# Shaping a minibinder for a fructose transporter subunit

The target is fructose PTS transporter subunit IIA, from the Terrabacteria group.

Target sequence: MSGFVKADNVFVNQNAASRNDVLRFIADKAQEAGVTDNADAVYNAFLAREEMGETGMTDGFAVPHAKDAAIKDAAVFVFKNSTPLEWPSFDEKPVDVAIALLVPDGEAGTTHIKLLSKTAVLLMRDEFKSLLRGSNDQEVIAQAINEGISEE

Starting minibinder: REEMINAIKEFLKTPLGKIYVKTMGRAYNPEAKEDDSVETVVEHYKQMPEDVLSIILRILTKELAWANQ

Computed backbone of the complex, before any changes:
């Protein structure tokens, strides 16, 4: 899975007003990037997962995710907001960094759980969180995530 | 504590639960292997710090519920 996160899919210094604005933005960008032909389907898939429970982890990080037939290929997007947003989270803190996972619905295996598992474990590491929080370099952020999720 | 480990054991009784539990365990523990026995997998989870185990269990519970829809 090397190169899974593209620098063009890392968005820093954003000014979204709400969690749902973040999810809509990412869904629209997924369509622009060719990951889907149907941004609305991706957005609704994000919302459906949010209704199942928290996607916020700890320390201001969240891993929203969407699984839908409209998603052509698995993809990861990163969104850094300038201000923390209300976002249901395990530690009940607001979120300013989202790592979004998009996977096809076909379940040709376990791509969803593999991506989520590796991402969640990376977010338990202080060095990884500090790097993502302290950098506005899209390439540095993309490389850090790609290195973390490509290891088995 | 015991309740969390019992939940892991219950997940391991189903094919999808085995996949999810083993995948998360391998992501966290570099010594965990794809062909580990159920007993070995449970032991790896028992050795996790309680805060880590709690987070992982919350993820697994929600993702398995989602996957079963």
């Amino acid at each position: 899975m090397s190169g899974f996160v593209k620098a063009d899919n890392v968005f820093v210094n954003q000014n979204a007003a709400s969690r749902n604005d973040v999810l809509r933005f990412i869904a629209d960008k997924a369509q622009e990037a060719g990951v889907t032909d149907n941004a609305d389907a991706v957005y609704n898939a994000f919302l459906a997962r949010e209704e199942m429970g928290e996607t916020g982890m700890t320390d201001g990080f969240a891993v929203p995710h969407a699984k839908d037939a409209a998603i052509k290929d698995a993809a990861v997007f990163v969104f850094k907001n300038s201000t923390p947003l209300e976002w249901p989270s395990f530690d009940e803190k607001p979120v300013d960094v989202a790592i979004a996972l998009l996977v096809p619905d076909g379940e040709a295996g376990t791509t969803h759980i593999k991506l989520l598992s590796k991402t969640a474990v990376l977010l338990m590491r202080d060095e990884f969180k500090s790097l993502l929080r302290g950098s506005n370099d899209q390439e540095v952020i993309a490389q850090a995530i790609n290195e973390g999720i490509s290891e088995e | 504590r015991e309740e969390m480990i019992n939940a892991i054991k219950e997940f391991l009784k189903t094919p999808l639960g085995k996949i999810y539990v083993k995948t998360m365990g391998r992501a966290y523990n570099p010594e965990a292997k794809e062909d580990d026995s159920v007993e070995t997998v449970v032991e790896h989870y028992k050795q996790m710090p309680e805060d880590v185990l709690s987070i992982i269990l919350r993820i697994l519970t929600k993702e398995l519920a989602w996957a079963n829809q």

Every structure and binding outcome here comes from computation, not experiment.

## Side chains on binder helices 2 and 4

The first trial swaps the binder's Thr23 to Ile, and predicted affinity is far lower. Thr23, on helix 2, rests against the target's Ile113 and Lys114. Isoleucine trades its hydroxyl for extra hydrocarbon, which may crowd this spot, but the variant has no reliable modelled placement to confirm that. The starting design remains the template, the best design so far, on which the next swap is made.

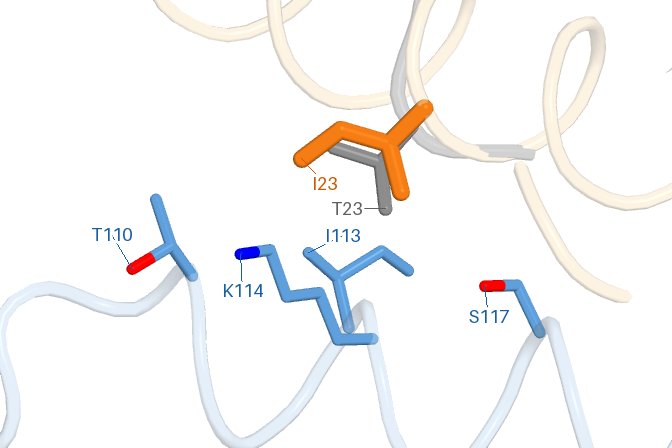
Thr23 to Ile, with the old side chain in gray, the new one in orange and target residues, including Ile113 and Lys114, in blue. Throughout, dashed lines are the polar contacts of just the one model drawn; the text goes by what most predictions agree on, which may be fewer bonds.

On helix 4, swapping Glu63 to Leu brings a large predicted loss. The glutamate forms a salt bridge with the target's Arg49, hydrogen bonds to His65 and touches Leu116. How the variant would sit is uncertain, but leucine can make neither polar interaction, a likely reason for the drop. Glu63 stays.

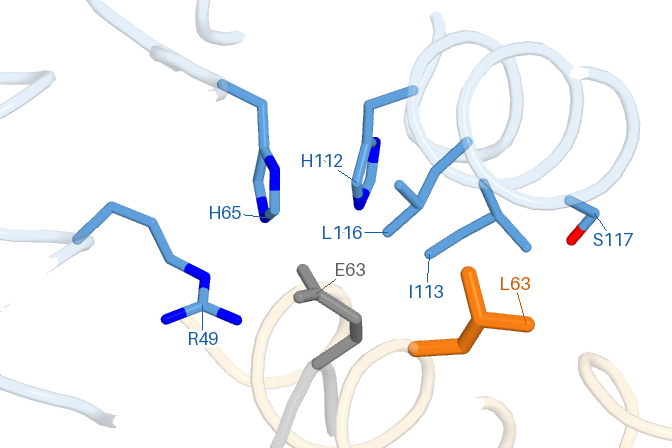
Glu63 to Leu, near the target's Arg49, His65 and Leu116.

With Met24 to Phe, on helix 2, the design is predicted to bind more tightly. Methionine contacts the target's Ser117, while phenylalanine keeps that contact and also reaches Ala120. These small residues lie about a helical turn apart, and a flat, rigid ring plausibly covers them better than a flexible chain. The Phe24 design becomes the template.

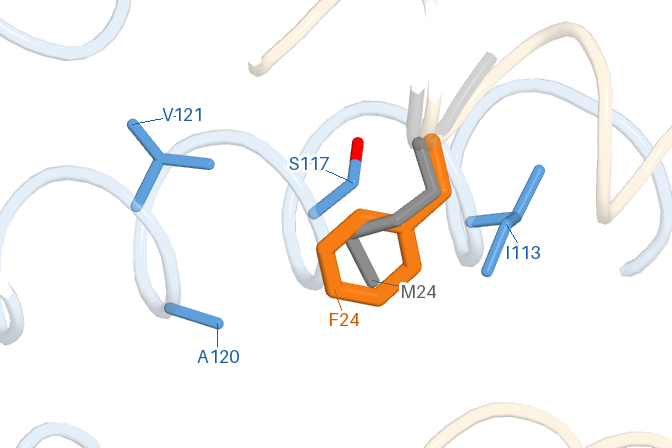
Met24 to Phe, beside the target's Ser117 and Ala120.

Changing Val52 to Asp, on helix 4, leaves predicted affinity about the same. Both side chains touch the target's Met124. Burying a charge is usually costly, so this tolerance suggests a position partly open to water. The template keeps valine.

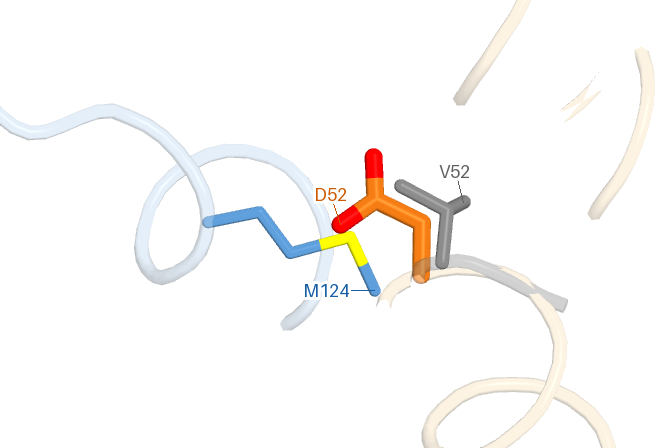
Val52 to Asp, next to the target's Met124.

The next trial takes Phe24 to Trp, and the result is expected to be a much weaker binder. Phenylalanine lies over the target's Ser117 and Ala120, whereas the tryptophan variant cannot be positioned with confidence. Together, the residues tried here suggest a size limit: phenylalanine fills the space better than methionine, but a double ring may overfill it. Phe24 is retained.

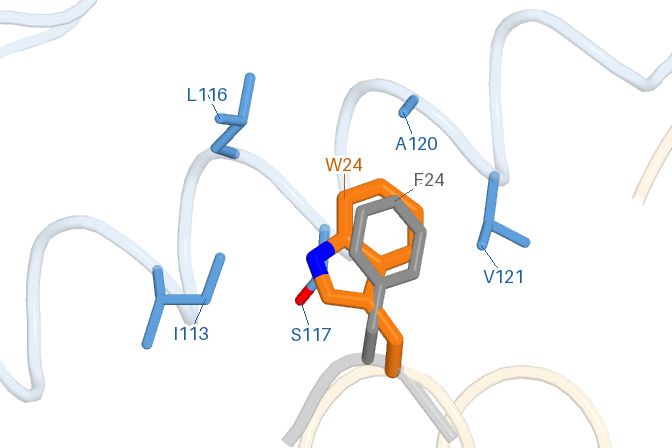
Phe24 to Trp, laid onto the template's pose near the target's Ser117 and Ala120.

A turn along helix 2, Ala27 to Ser lowers predicted affinity sharply. The alanine's methyl group nestles against the target's Ser117 and Lys118. Serine's contacts are unclear, though its hydroxyl might have to shed water without finding a hydrogen bond in return. Alanine stays in place.

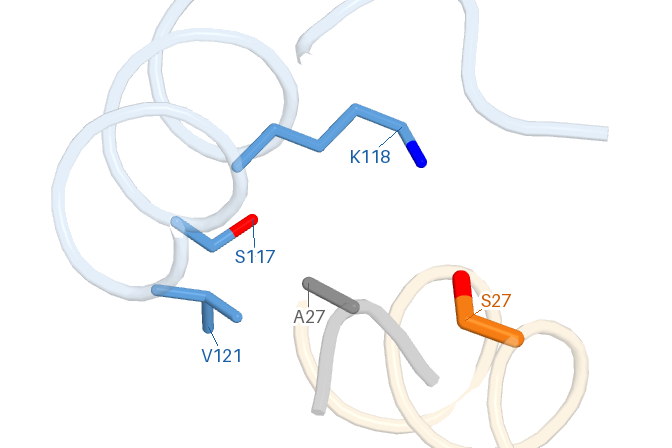
Ala27 to Ser, overlaid on the template's pose by the target's Ser117, Lys118 and Val121.

## The binder's aromatic positions 66 and 28

Swapping Trp66 to Tyr, on helix 4, makes no real difference to predicted binding. Tryptophan spreads across the target's Arg49, Met52, His65, Lys67 and His112, while tyrosine reaches only Arg49 and Met52. An aromatic face against those last residues may supply most of what this position offers. The template keeps tryptophan.

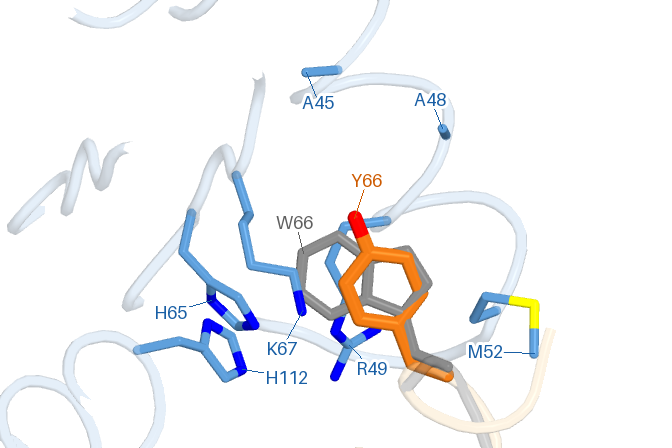
Trp66 to Tyr, among the target's Arg49, Met52, His65 and Lys67.

On helix 2, Tyr28 to Phe produces a large predicted loss. The tyrosine leans on the target's Val121 and Met124, and no dependable arrangement emerges for the variant. The contacts do not explain this, since phenylalanine keeps the ring and the missing hydroxyl has no modelled hydrogen bond to the target. Tyr28 remains.

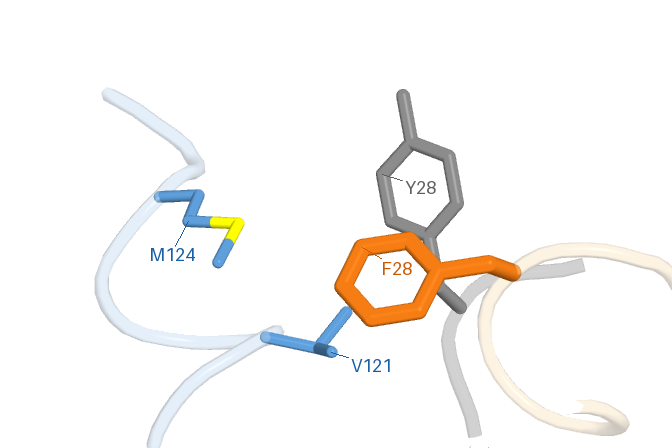
Tyr28 to Phe, superimposed on the template's pose beside the target's Val121 and Met124.

## Helix 4 and the target's charged residues

With Arg58 to Gln, predicted affinity is essentially unchanged. Arginine makes a salt bridge with the target's Glu54, hydrogen bonds to the backbone of Phe90 and also lies against that residue. Glutamine keeps only the packing against Phe90. The polar links apparently add little, perhaps because water competes for them, and the template stays as it is.

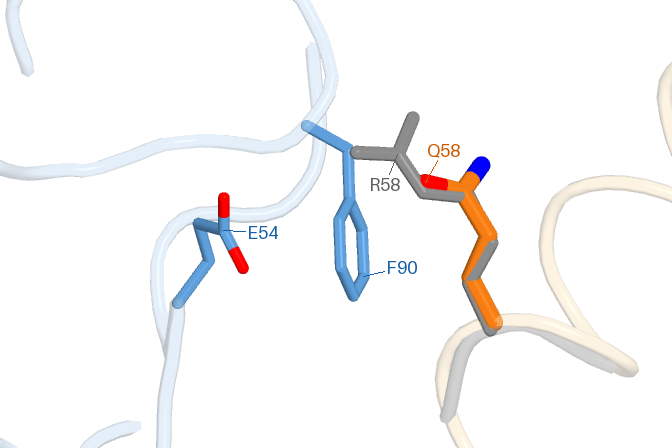
Arg58 to Gln, with the target's Glu54 and Phe90.

After swapping Trp66 to Asp, the design is predicted to bind far more weakly. Its position on the target is uncertain, but a short carboxylate cannot cover the surface that tryptophan does. The target's positive Arg49 and Lys67 might look like natural partners for an acid, yet their long side chains also offer surface for a ring, which seems to matter more here. The swap is dropped.

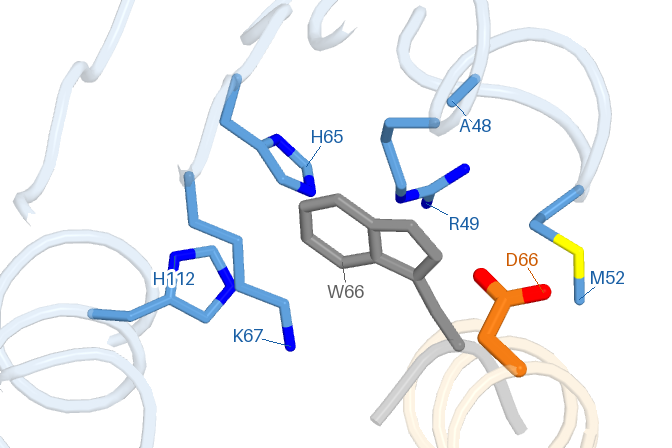
Trp66 to Asp, laid onto the template's pose near the target's Arg49, Met52 and Lys67.

Taking Glu63 to Trp gives a steep predicted loss. In the current template, the glutamate pairs with the target's Arg49 and hydrogen bonds to both His65 and His112. The variant yields no trustworthy complex. Tryptophan is bulky and, like leucine, lacks the carboxylate that this cluster appears to need, so Glu63 is kept.

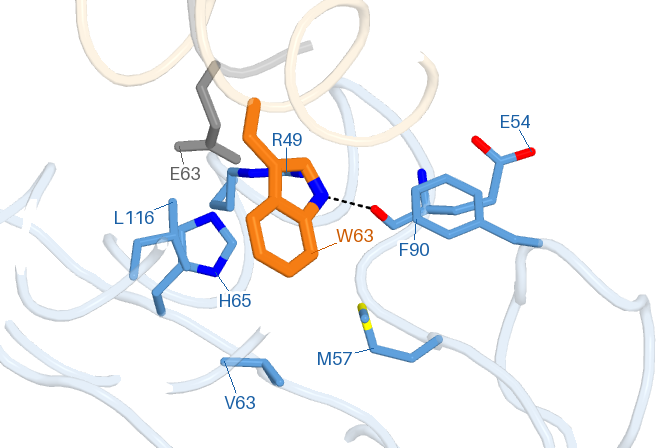
Glu63 to Trp, among the target's Arg49, His65, Phe90 and Leu116.

Trp66 to Gln is expected to make a much weaker binder. Tryptophan's broad contact around the target's Arg49 and Met52 gives way to an unresolved fit. Glutamine is neutral and longer than aspartate, so negative charge alone is unlikely to explain the losses here. The template is unchanged.

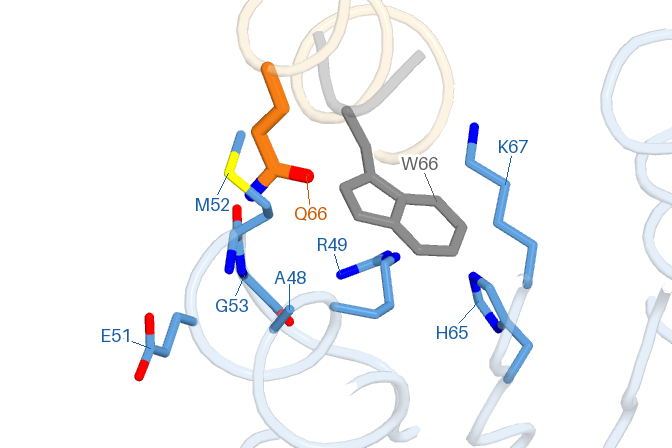
Trp66 to Gln, overlaid on the template's pose by the target's Arg49, Met52 and His65.

The trial of Trp66 to Thr also ends with far lower predicted affinity, and tryptophan stays. Threonine is too short to span the same target surface, and the variant's contacts cannot be read reliably. Among the replacements at this position, only tyrosine holds level, which points to a need for an aromatic ring.

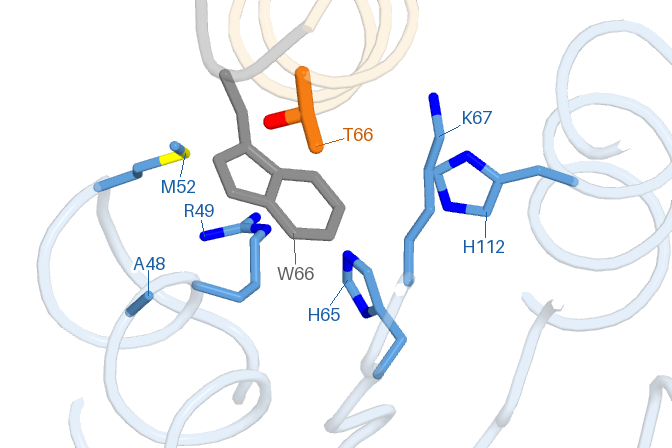
Trp66 to Thr, near the target's Arg49, Met52, His65 and His112.

## Helix 4 between the target's Phe90 and His65

Swapping Ile55 to Leu yields neither a predicted gain nor a loss. In the template, isoleucine touches the target's Met124. Leucine meets Phe90 instead, and the salt bridge from binder Arg58 to target Glu54 disappears. One hydrophobic contact seems to substitute for another, and the bridge again looks dispensable. Ile55 is carried forward.

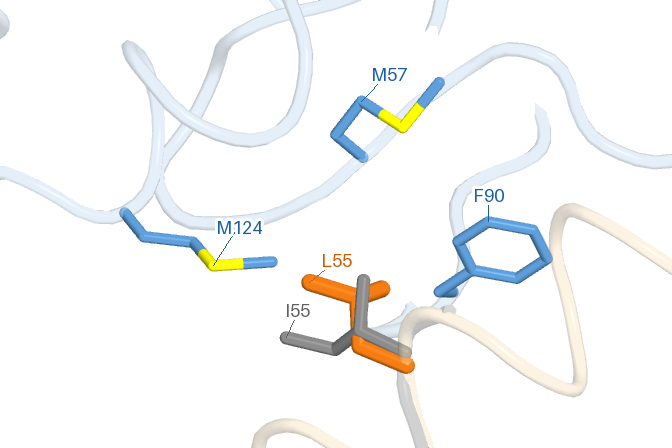
Ile55 to Leu, with the target's Met57, Phe90 and Met124.

With Lys62 to Ile, predicted affinity is higher. Lysine lies against the target's Gly53 and forms a salt bridge with Glu54. Isoleucine gives up the bridge, keeps Gly53 and adds Met52 and Phe90, while binder Ile55 loses its contact with target Met124. Covering these greasy side chains probably repays more than the charge pair did. This design becomes the template.

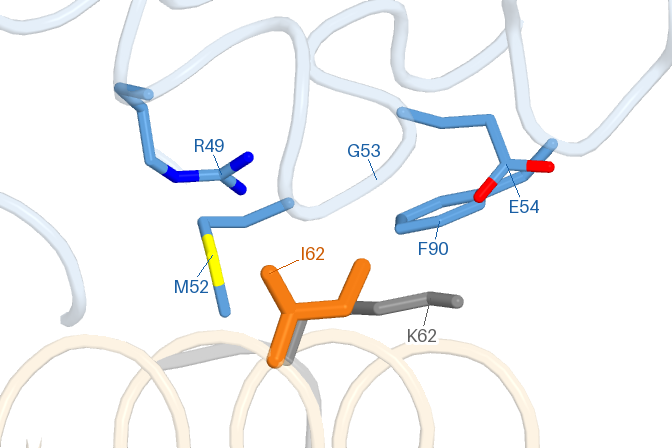
Lys62 to Ile, beside the target's Met52, Gly53, Glu54 and Phe90.

Shortening Glu63 to Asp leaves the design predicted to bind about as tightly. Aspartate preserves the salt bridge to the target's Arg49, the hydrogen bonds to His65 and His112, and the packing against His65 and Leu116. Elsewhere, binder Tyr20 now touches target Ala108 and hydrogen bonds to its backbone, with no evident net benefit. The carboxylate seems to matter more than the length of its tether. The template keeps glutamate.

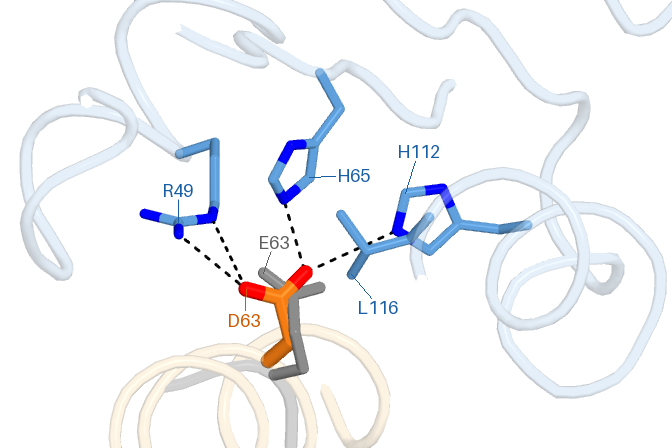
Glu63 to Asp, among the target's Arg49, His65, His112 and Leu116.

## The whole interface

The best design overall carries Met24 to Phe and Lys62 to Ile. Together they give a large predicted gain over the start, and the interface is modelled with confidence.

Final sequence: REEMINAIKEFLKTPLGKIYVKTFGRAYNPEAKEDDSVETVVEHYKQMPEDVLSIILRILTIELAWANQ

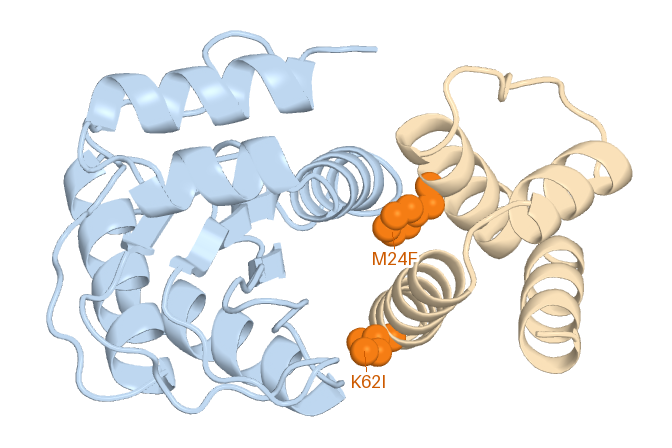
The final complex, with the target in pale blue, the binder in pale orange and the changed side chains, Phe24 and Ile62, as orange spheres.

On binder helix 4, the predictions favor an acid flanked by hydrophobic side chains. Position 63 needs glutamate or aspartate to meet the target's Arg49, His65 and His112. Position 66 needs an aromatic ring, tryptophan or tyrosine, against Arg49 and Met52, and position 62 does better with isoleucine against Met52 and Phe90 than with lysine. Salt bridges to the target's Glu54 appear optional, and binder positions 52, 55 and 58 each tolerate the one alternative tried.

On binder helix 2, the predictions favor a close fit to the target helix running from Ile113 to Met124: threonine at 23, phenylalanine at 24, alanine at 27 and tyrosine at 28. Even modest changes in size or polarity can be costly along this face. The choices to avoid are isoleucine at 23, tryptophan at 24, serine at 27 and phenylalanine at 28, along with a hydrophobic residue in place of the acid at 63 or a smaller polar one in place of the ring at 66.